# A Small Helical Binder for a Bacillota Oxidoreductase

An isoleucine stands out from a helix on our target, an NAD(P)H-dependent oxidoreductase from Bacillota, with tyrosines close by. Against that helix sits a minibinder of 92 residues. Every structure and binding outcome here is computed, with no laboratory measurement behind it.

Here is the target: MTTSNETTKLVVCFSLTGNTRLVAKTMAKEINADYAEIVPLKQYPLRGAYLYIKGGKEAVFKSEPALEEGTVRYEDYDLIIVGTPVWAGTMAPPLRTFLKSPALRGKKLFLFCTHGSGPGSCLRDMREIAQGEVVGDCDFHMGRKAAAESIGQAKILGNKLRER

And here is the starting binder: DREEKLKREFELFKQGKLRVEDIRQLDFEEQFELVMLAVEYLEDNGLEPLSEEELEEFIRKVAKDKNDHEKRAEHMMKFIEMLQEMLRAARQ

This is the structural model for those sequences.
Amino acid sequence: MTTSNETTKLVVCFSLTGNTRLVAKTMAKEINADYAEIVPLKQYPLRGAYLYIKGGKEAVFKSEPALEEGTVRYEDYDLIIVGTPVWAGTMAPPLRTFLKSPALRGKKLFLFCTHGSGPGSCLRDMREIAQGEVVGDCDFHMGRKAAAESIGQAKILGNKLRER
Amino acid sequence: DREEKLKREFELFKQGKLRVEDIRQLDFEEQFELVMLAVEYLEDNGLEPLSEEELEEFIRKVAKDKNDHEKRAEHMMKFIEMLQEMLRAARQ
């Protein structure tokens, strides 16, 4: 066990199209954190109108899909950075399942989301259900023209989180 | 019973005969299931339903009015009617 002066950090996200993954991996590299992805047991369909409708339905109904059991032991981390794409103005359903996990109790959480057209109530909704102590949040605009600036912002944020 | 009701509504959709009164008889989850069947049917027939912006707008309106059965049914029917129009155009 390291001393209490060293904070062990994890970045975890759900990402379907890769935007959230890119931001998450950027931050993980900057703060020298471990990285993991949340994987739902039931895969989402291929892209297209069906994906929008199914994802939208699940987001609206606040679905909590079962997740694959990963190898990450969340009890090993002092700070967990949690990311989601915005679906129907809120978090993607796999994040809802994750944030309600009792494994997060006693953990400090930093929340982020990625979006093309705005964060909606995503970060507020995440705070309302999270089992850990939310110490901050941020949103990233990953529209075509904004992605590079958002990656730069992710590096700056990662550096600030390292000092915590 | 729910499956039979949804199957009947879906057959009406394929015939271009689905009306808002039919949607009102479905609960919120059933309405979504019908929309998913309709979209899948168009895609299986080689039709691209709507743009990403149109899909996002539909979901946003439904989510905004999720607790208002009448407004929600109207949003669902407007979306379904767009799909029925696309089917009609493709059959000409």

Our isoleucine is the target's Ile53. The binder covers it mainly with its third and fourth helices. In each round we make a substitution in the reference, meaning the best design so far, and compare the two.

## Around the target's Tyr52 and Ile53

We begin with E56L. The binder's Glu56, on helix 4, rests against the target's Tyr52. From what the model says, this substitution likely diminishes binding severely, so the reference stays. The variant cannot be placed on the target with confidence, leaving no new contacts to read. Leucine might seem a natural partner for an aromatic ring, but perhaps this spot needs a polar tip.

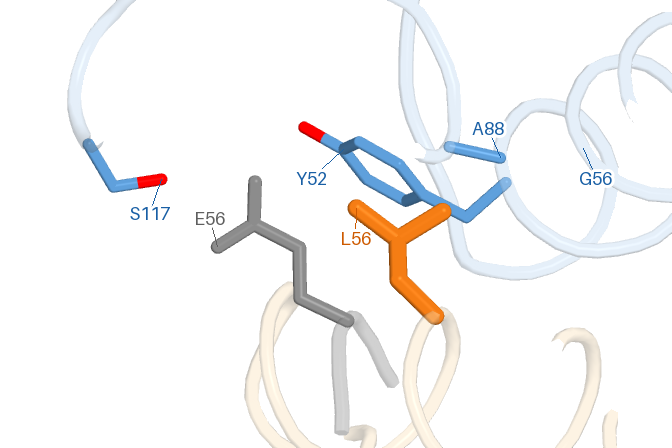
E56L near the target's Tyr52, Gly56, Ala88 and Ser117, with the old side chain gray, the new one orange and target residues blue. Here and below, any dashes link polar atoms that lie close in one sampled model; a bond that most other predictions lack is treated as absent in the text.

One turn back is E52W. The binder's Glu52 both leans on the target's Tyr52 and hydrogen-bonds to it. Set against the reference, the variant's predicted binding is worse, and we drop it. Tryptophan still touches the tyrosine but loses the hydrogen bond, while the binder's Glu29 and Phe32 pick up the target's Phe61 and Val60, respectively. The lost bond or the bulky ring could be responsible.

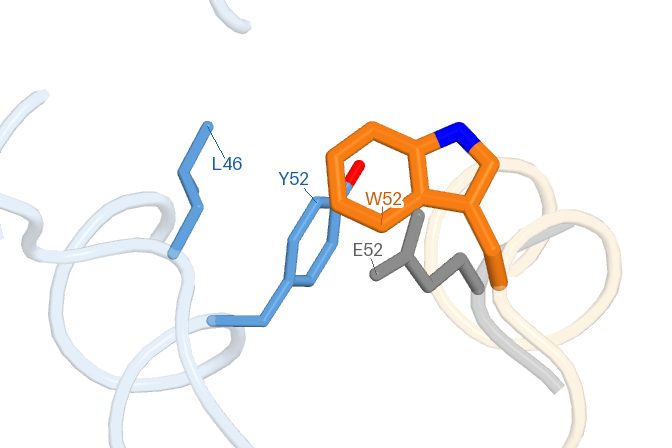
E52W beside the target's Leu46 and Tyr52, with the old binder laid onto the new pose.

Next comes I59G. The binder's Ile59 lies against the target's Ile53, Gly56 and Ala88. Introduced into this binder, glycine is a predicted setback, and we keep isoleucine. Again the model finds no trustworthy placement. Removing the side chain probably leaves a hollow, and glycine also tends to loosen helices.

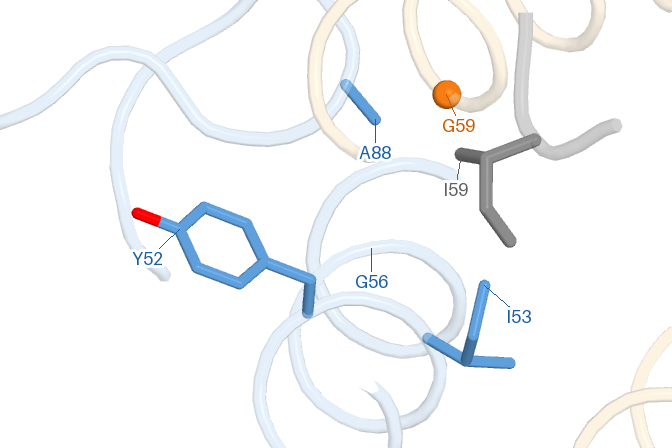
I59G among the target's Tyr52, Ile53, Gly56 and Ala88.

The same isoleucine, with the same partners, now undergoes I59L. If I had to sum up the prediction, it'd be far better, and this becomes the reference. Leucine keeps those partners and reaches the target's Tyr52 too. Elsewhere, the binder's Glu56 hydrogen-bonds to the backbone of target Ala88, its Arg60 meets that alanine, and its Phe32 gains target Val60, although Glu52 gives up its hydrogen bond. Leucine branches farther from the backbone than isoleucine, which plausibly lets the helix settle more snugly.

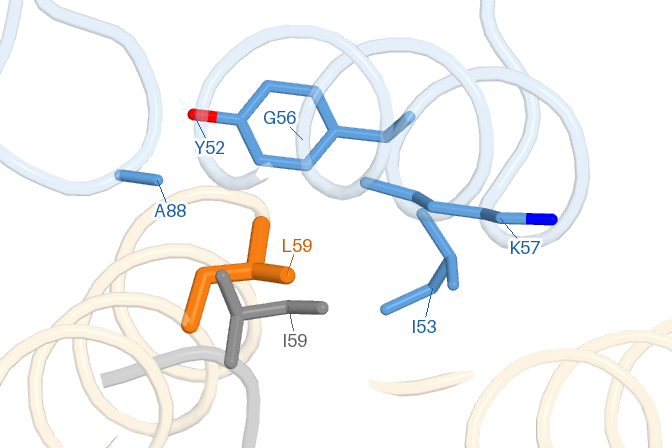
I59L with the target's Tyr52, Ile53, Gly56, Lys57 and Ala88.

## Along the binder's third helix

Across the interface we try V39M. The binder's Val39 nestles against the target's Ala49 and Tyr50. The model suggests that methionine likely weakens binding, so valine stays. Methionine holds only Ala49, and the binder's Leu59 slips off target Ile53, despite a new salt bridge from binder Glu40 to target Arg47. I suspect the longer chain nudges the surfaces apart.

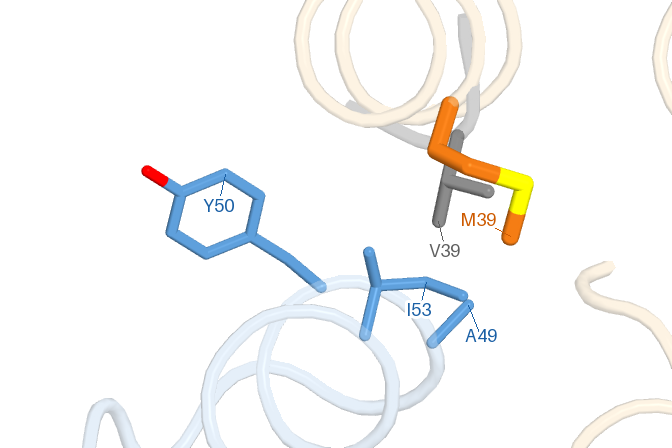
V39M facing the target's Ala49, Tyr50 and Ile53.

Now take E29D. The binder's Glu29 lies along the target's Lys57 and forms a salt bridge with it. In the computed comparison, the variant's binding is judged worse, and it is set aside. Aspartate preserves the bridge but loses the packing, and binder Phe32 leaves target Val60. Charge alone is evidently insufficient; the shorter side chain may fit less comfortably.

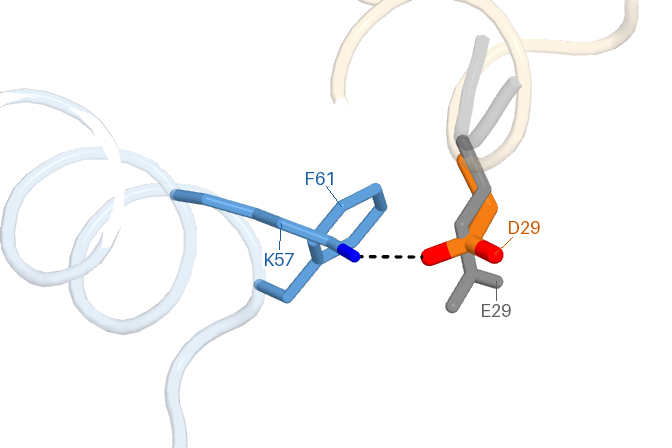
E29D near the target's Lys57 and Phe61.

## Around the target's Ala88 loop

Back on helix 4, we make A63N. The binder's Ala63 only grazes the target's Val60 and Ala88. This substitution is a predicted improvement for binding, and we carry it forward. Asparagine sits against Val60 and hydrogen-bonds to the backbone of Ala88. The binder's Val39 also gains target Ile53, while its Arg60 loses contact with Ala88 and a bond to the backbone of target Gly118. A small amide seems well suited here, filling space while satisfying an exposed backbone group.

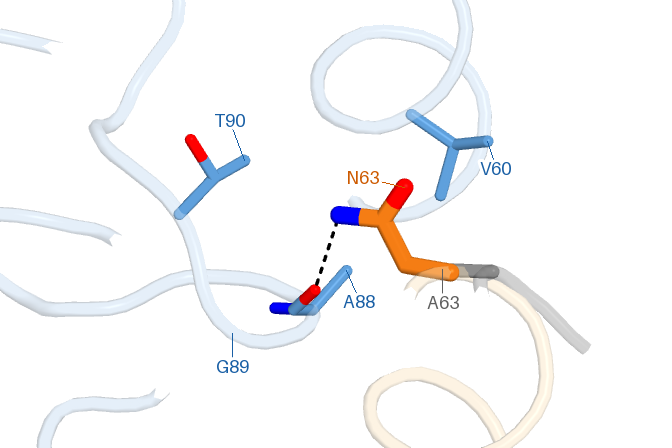
A63N beside the target's Val60, Ala88, Gly89 and Thr90.

That brings us to R60K. The binder's Arg60 now just brushes the target's Ala88 and Gly89. In a word, the prediction is neutral, and arginine remains. Lysine contacts Gly89 and hydrogen-bonds to the backbone of target Ser117, and the binder's Glu57 also bonds to that serine. Such exposed bonds may gain little over bonds to water.

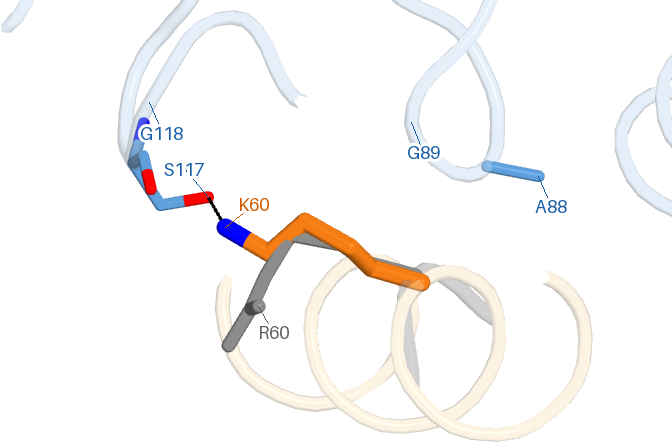
R60K near the target's Ala88, Gly89, Ser117 and Gly118.

## From the target's Ala49 to Phe61

Consider L55F. The binder's Leu55 fits among the target's Ala49, Tyr52 and Ile53. According to the model, phenylalanine likely diminishes binding, so we retain leucine. The ring keeps those partners, and binder Phe58 gains Ile53. On helix 3, however, Phe32, Met36 and Val39 lose the target's Ile53, Lys54 and Tyr50, respectively. The extra bulk appears to pry that helix away.

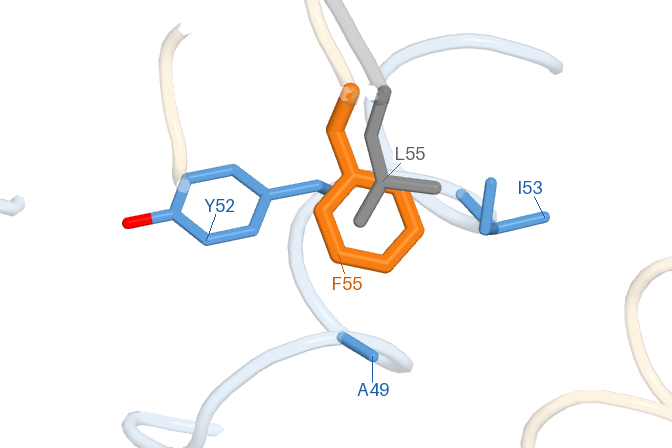
L55F among the target's Ala49, Tyr52 and Ile53.

We revisit the binder's Glu29 with E29Q. In the current reference, its contact is the salt bridge to target Lys57. The variant's predicted binding is judged equivalent, and glutamate stays. Glutamine gives up the bridge and rests on the target's Phe61 instead. Taken with aspartate, this suggests that length matters more than charge here.

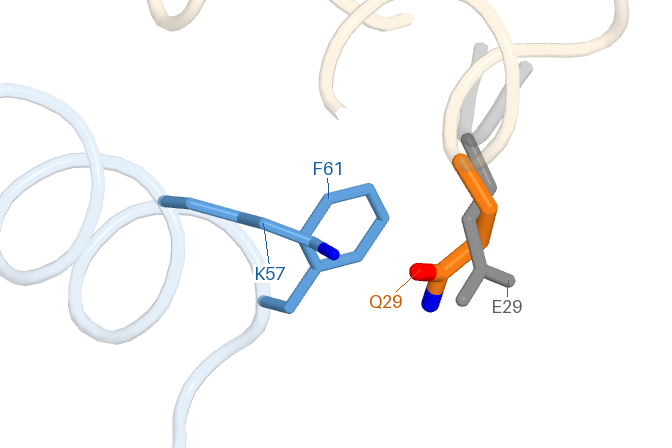
E29Q beside the target's Lys57 and Phe61.

Next door is F28L. The binder's Phe28 covers the target's Val60 and Phe61. In this binder, leucine is a computed improvement, and it joins the reference. It retains only Phe61, but the binder's Lys66 now hydrogen-bonds to the backbone of Val60. Perhaps the smaller side chain lets this edge close up.

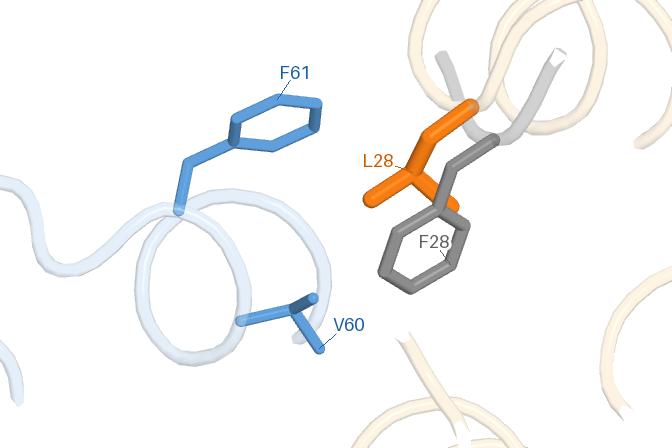
F28L facing the target's Val60 and Phe61.

## The binder's outer surface and central face

On helix 5 we try E81D. The binder's Glu81 has no lasting contact with the target. My one-word summary of the prediction is neutral, and the reference is unchanged. Aspartate makes no steady contact either, so the interface presumably does not notice.

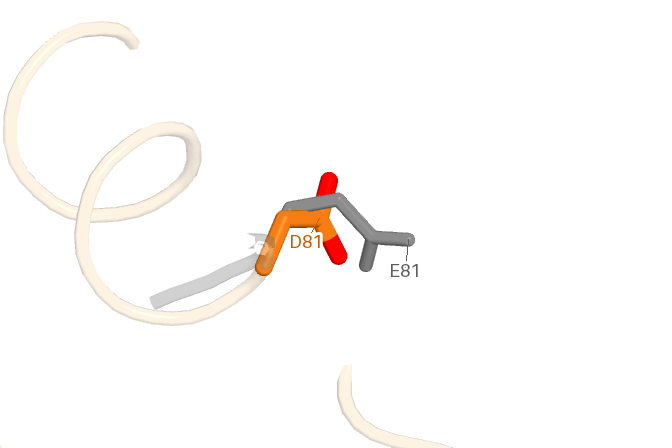
E81D, with no target residue close enough to draw.

Then comes F32Y. The binder's Phe32 spans the target's Ile53, Lys57, Val60 and Phe61. The model indicates that tyrosine likely weakens binding drastically, and we keep phenylalanine. Tyrosine loses Ile53 while holding the others. The binder's Lys66 also loses its bond to Val60 and moves away from the like-charged target Lys62. The added hydroxyl probably finds neither room nor a partner in this greasy patch, and shifts the ring.

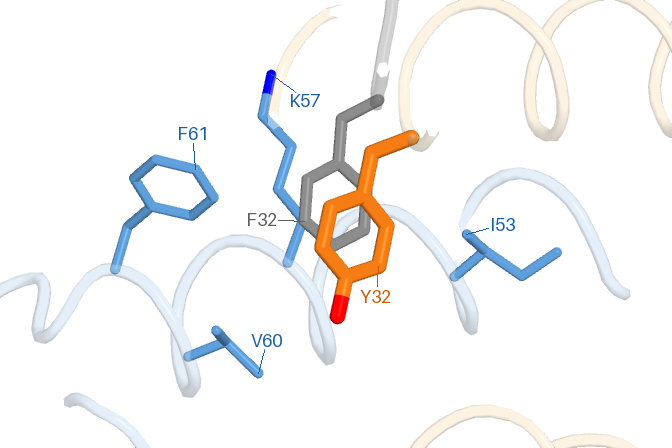
F32Y among the target's Ile53, Lys57, Val60 and Phe61.

One turn along is M36L. The binder's Met36 touches the target's Tyr50, Ile53 and Lys54. Compared with the reference, computed binding comes out about equal, so methionine stays. Leucine keeps the same partners, though binder Glu43 no longer rests on target Ala49. Either medium-sized hydrophobic side chain seems to serve.

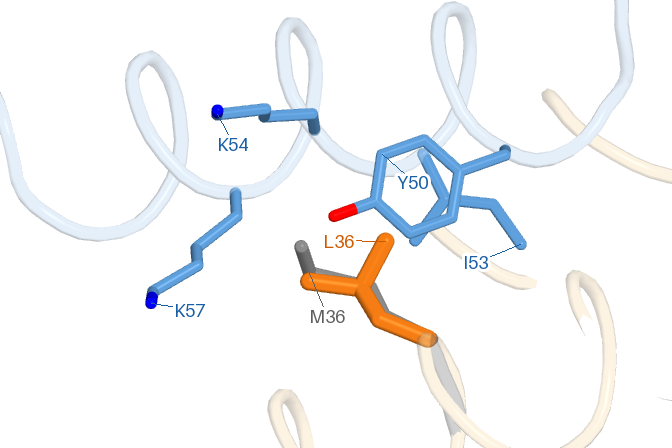
M36L with the target's Tyr50, Ile53, Lys54 and Lys57.

We turn to R19T. The binder's Arg19 sits in a loop, without a stable hold on the target. This is a neutral change for predicted binding, and we leave it behind. Threonine also stays clear of the target, which probably explains the indifference.

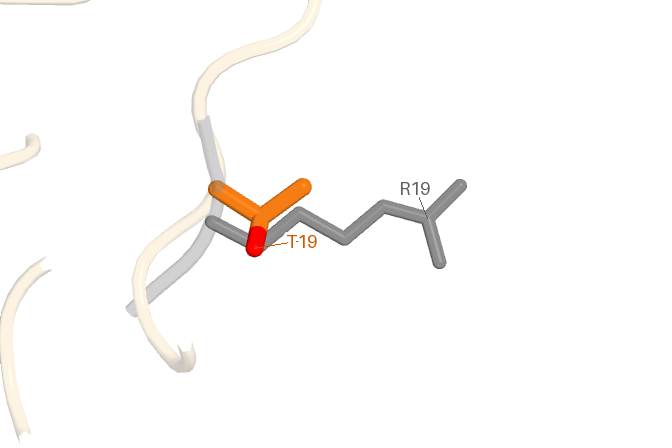
R19T, with no target residue near enough to show.

## What this surface wants

The best design overall carries F28L/I59L/A63N. It is predicted to bind far better than the start, with a confidently modelled interface.

Here is its sequence: DREEKLKREFELFKQGKLRVEDIRQLDLEEQFELVMLAVEYLEDNGLEPLSEEELEEFLRKVNKDKNDHEKRAEHMMKFIEMLQEMLRAARQ

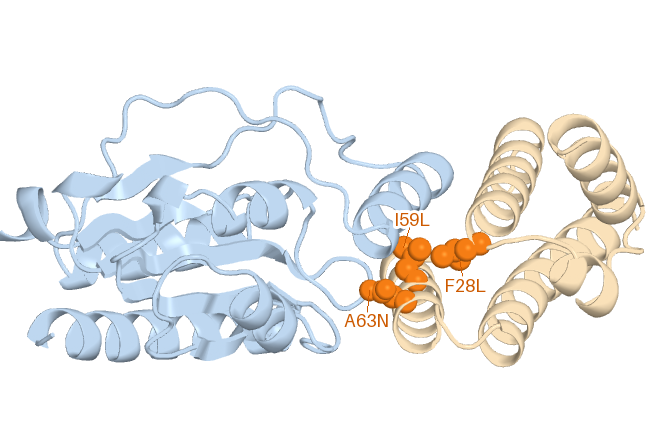
The final complex, with the target pale blue, the binder pale orange and side chains that differ from the start as orange spheres.

The predictions favor a closely fitted hydrophobic face around the target's Ile53. On the binder, that means phenylalanine at 32, methionine or leucine at 36, compact valine at 39, and leucine at 55 and 59. Leucine at 28 suits the edge by target Phe61.

Around this face, they favor polar side chains: the binder's Glu56 and Asn63 bonding to the backbone of the target's Ala88 loop, Glu52 beside target Tyr52, and glutamate or glutamine at 29. Binder positions 19, 60 and 81 tolerate the substitutions tried.

What the predictions advise against, on the binder, is extra bulk at 39, 52 or 55, a shorter acid at 29 and glycine at 59. Above all, they warn against a hydroxyl on the ring at 32 and trading the glutamate at 56 for leucine.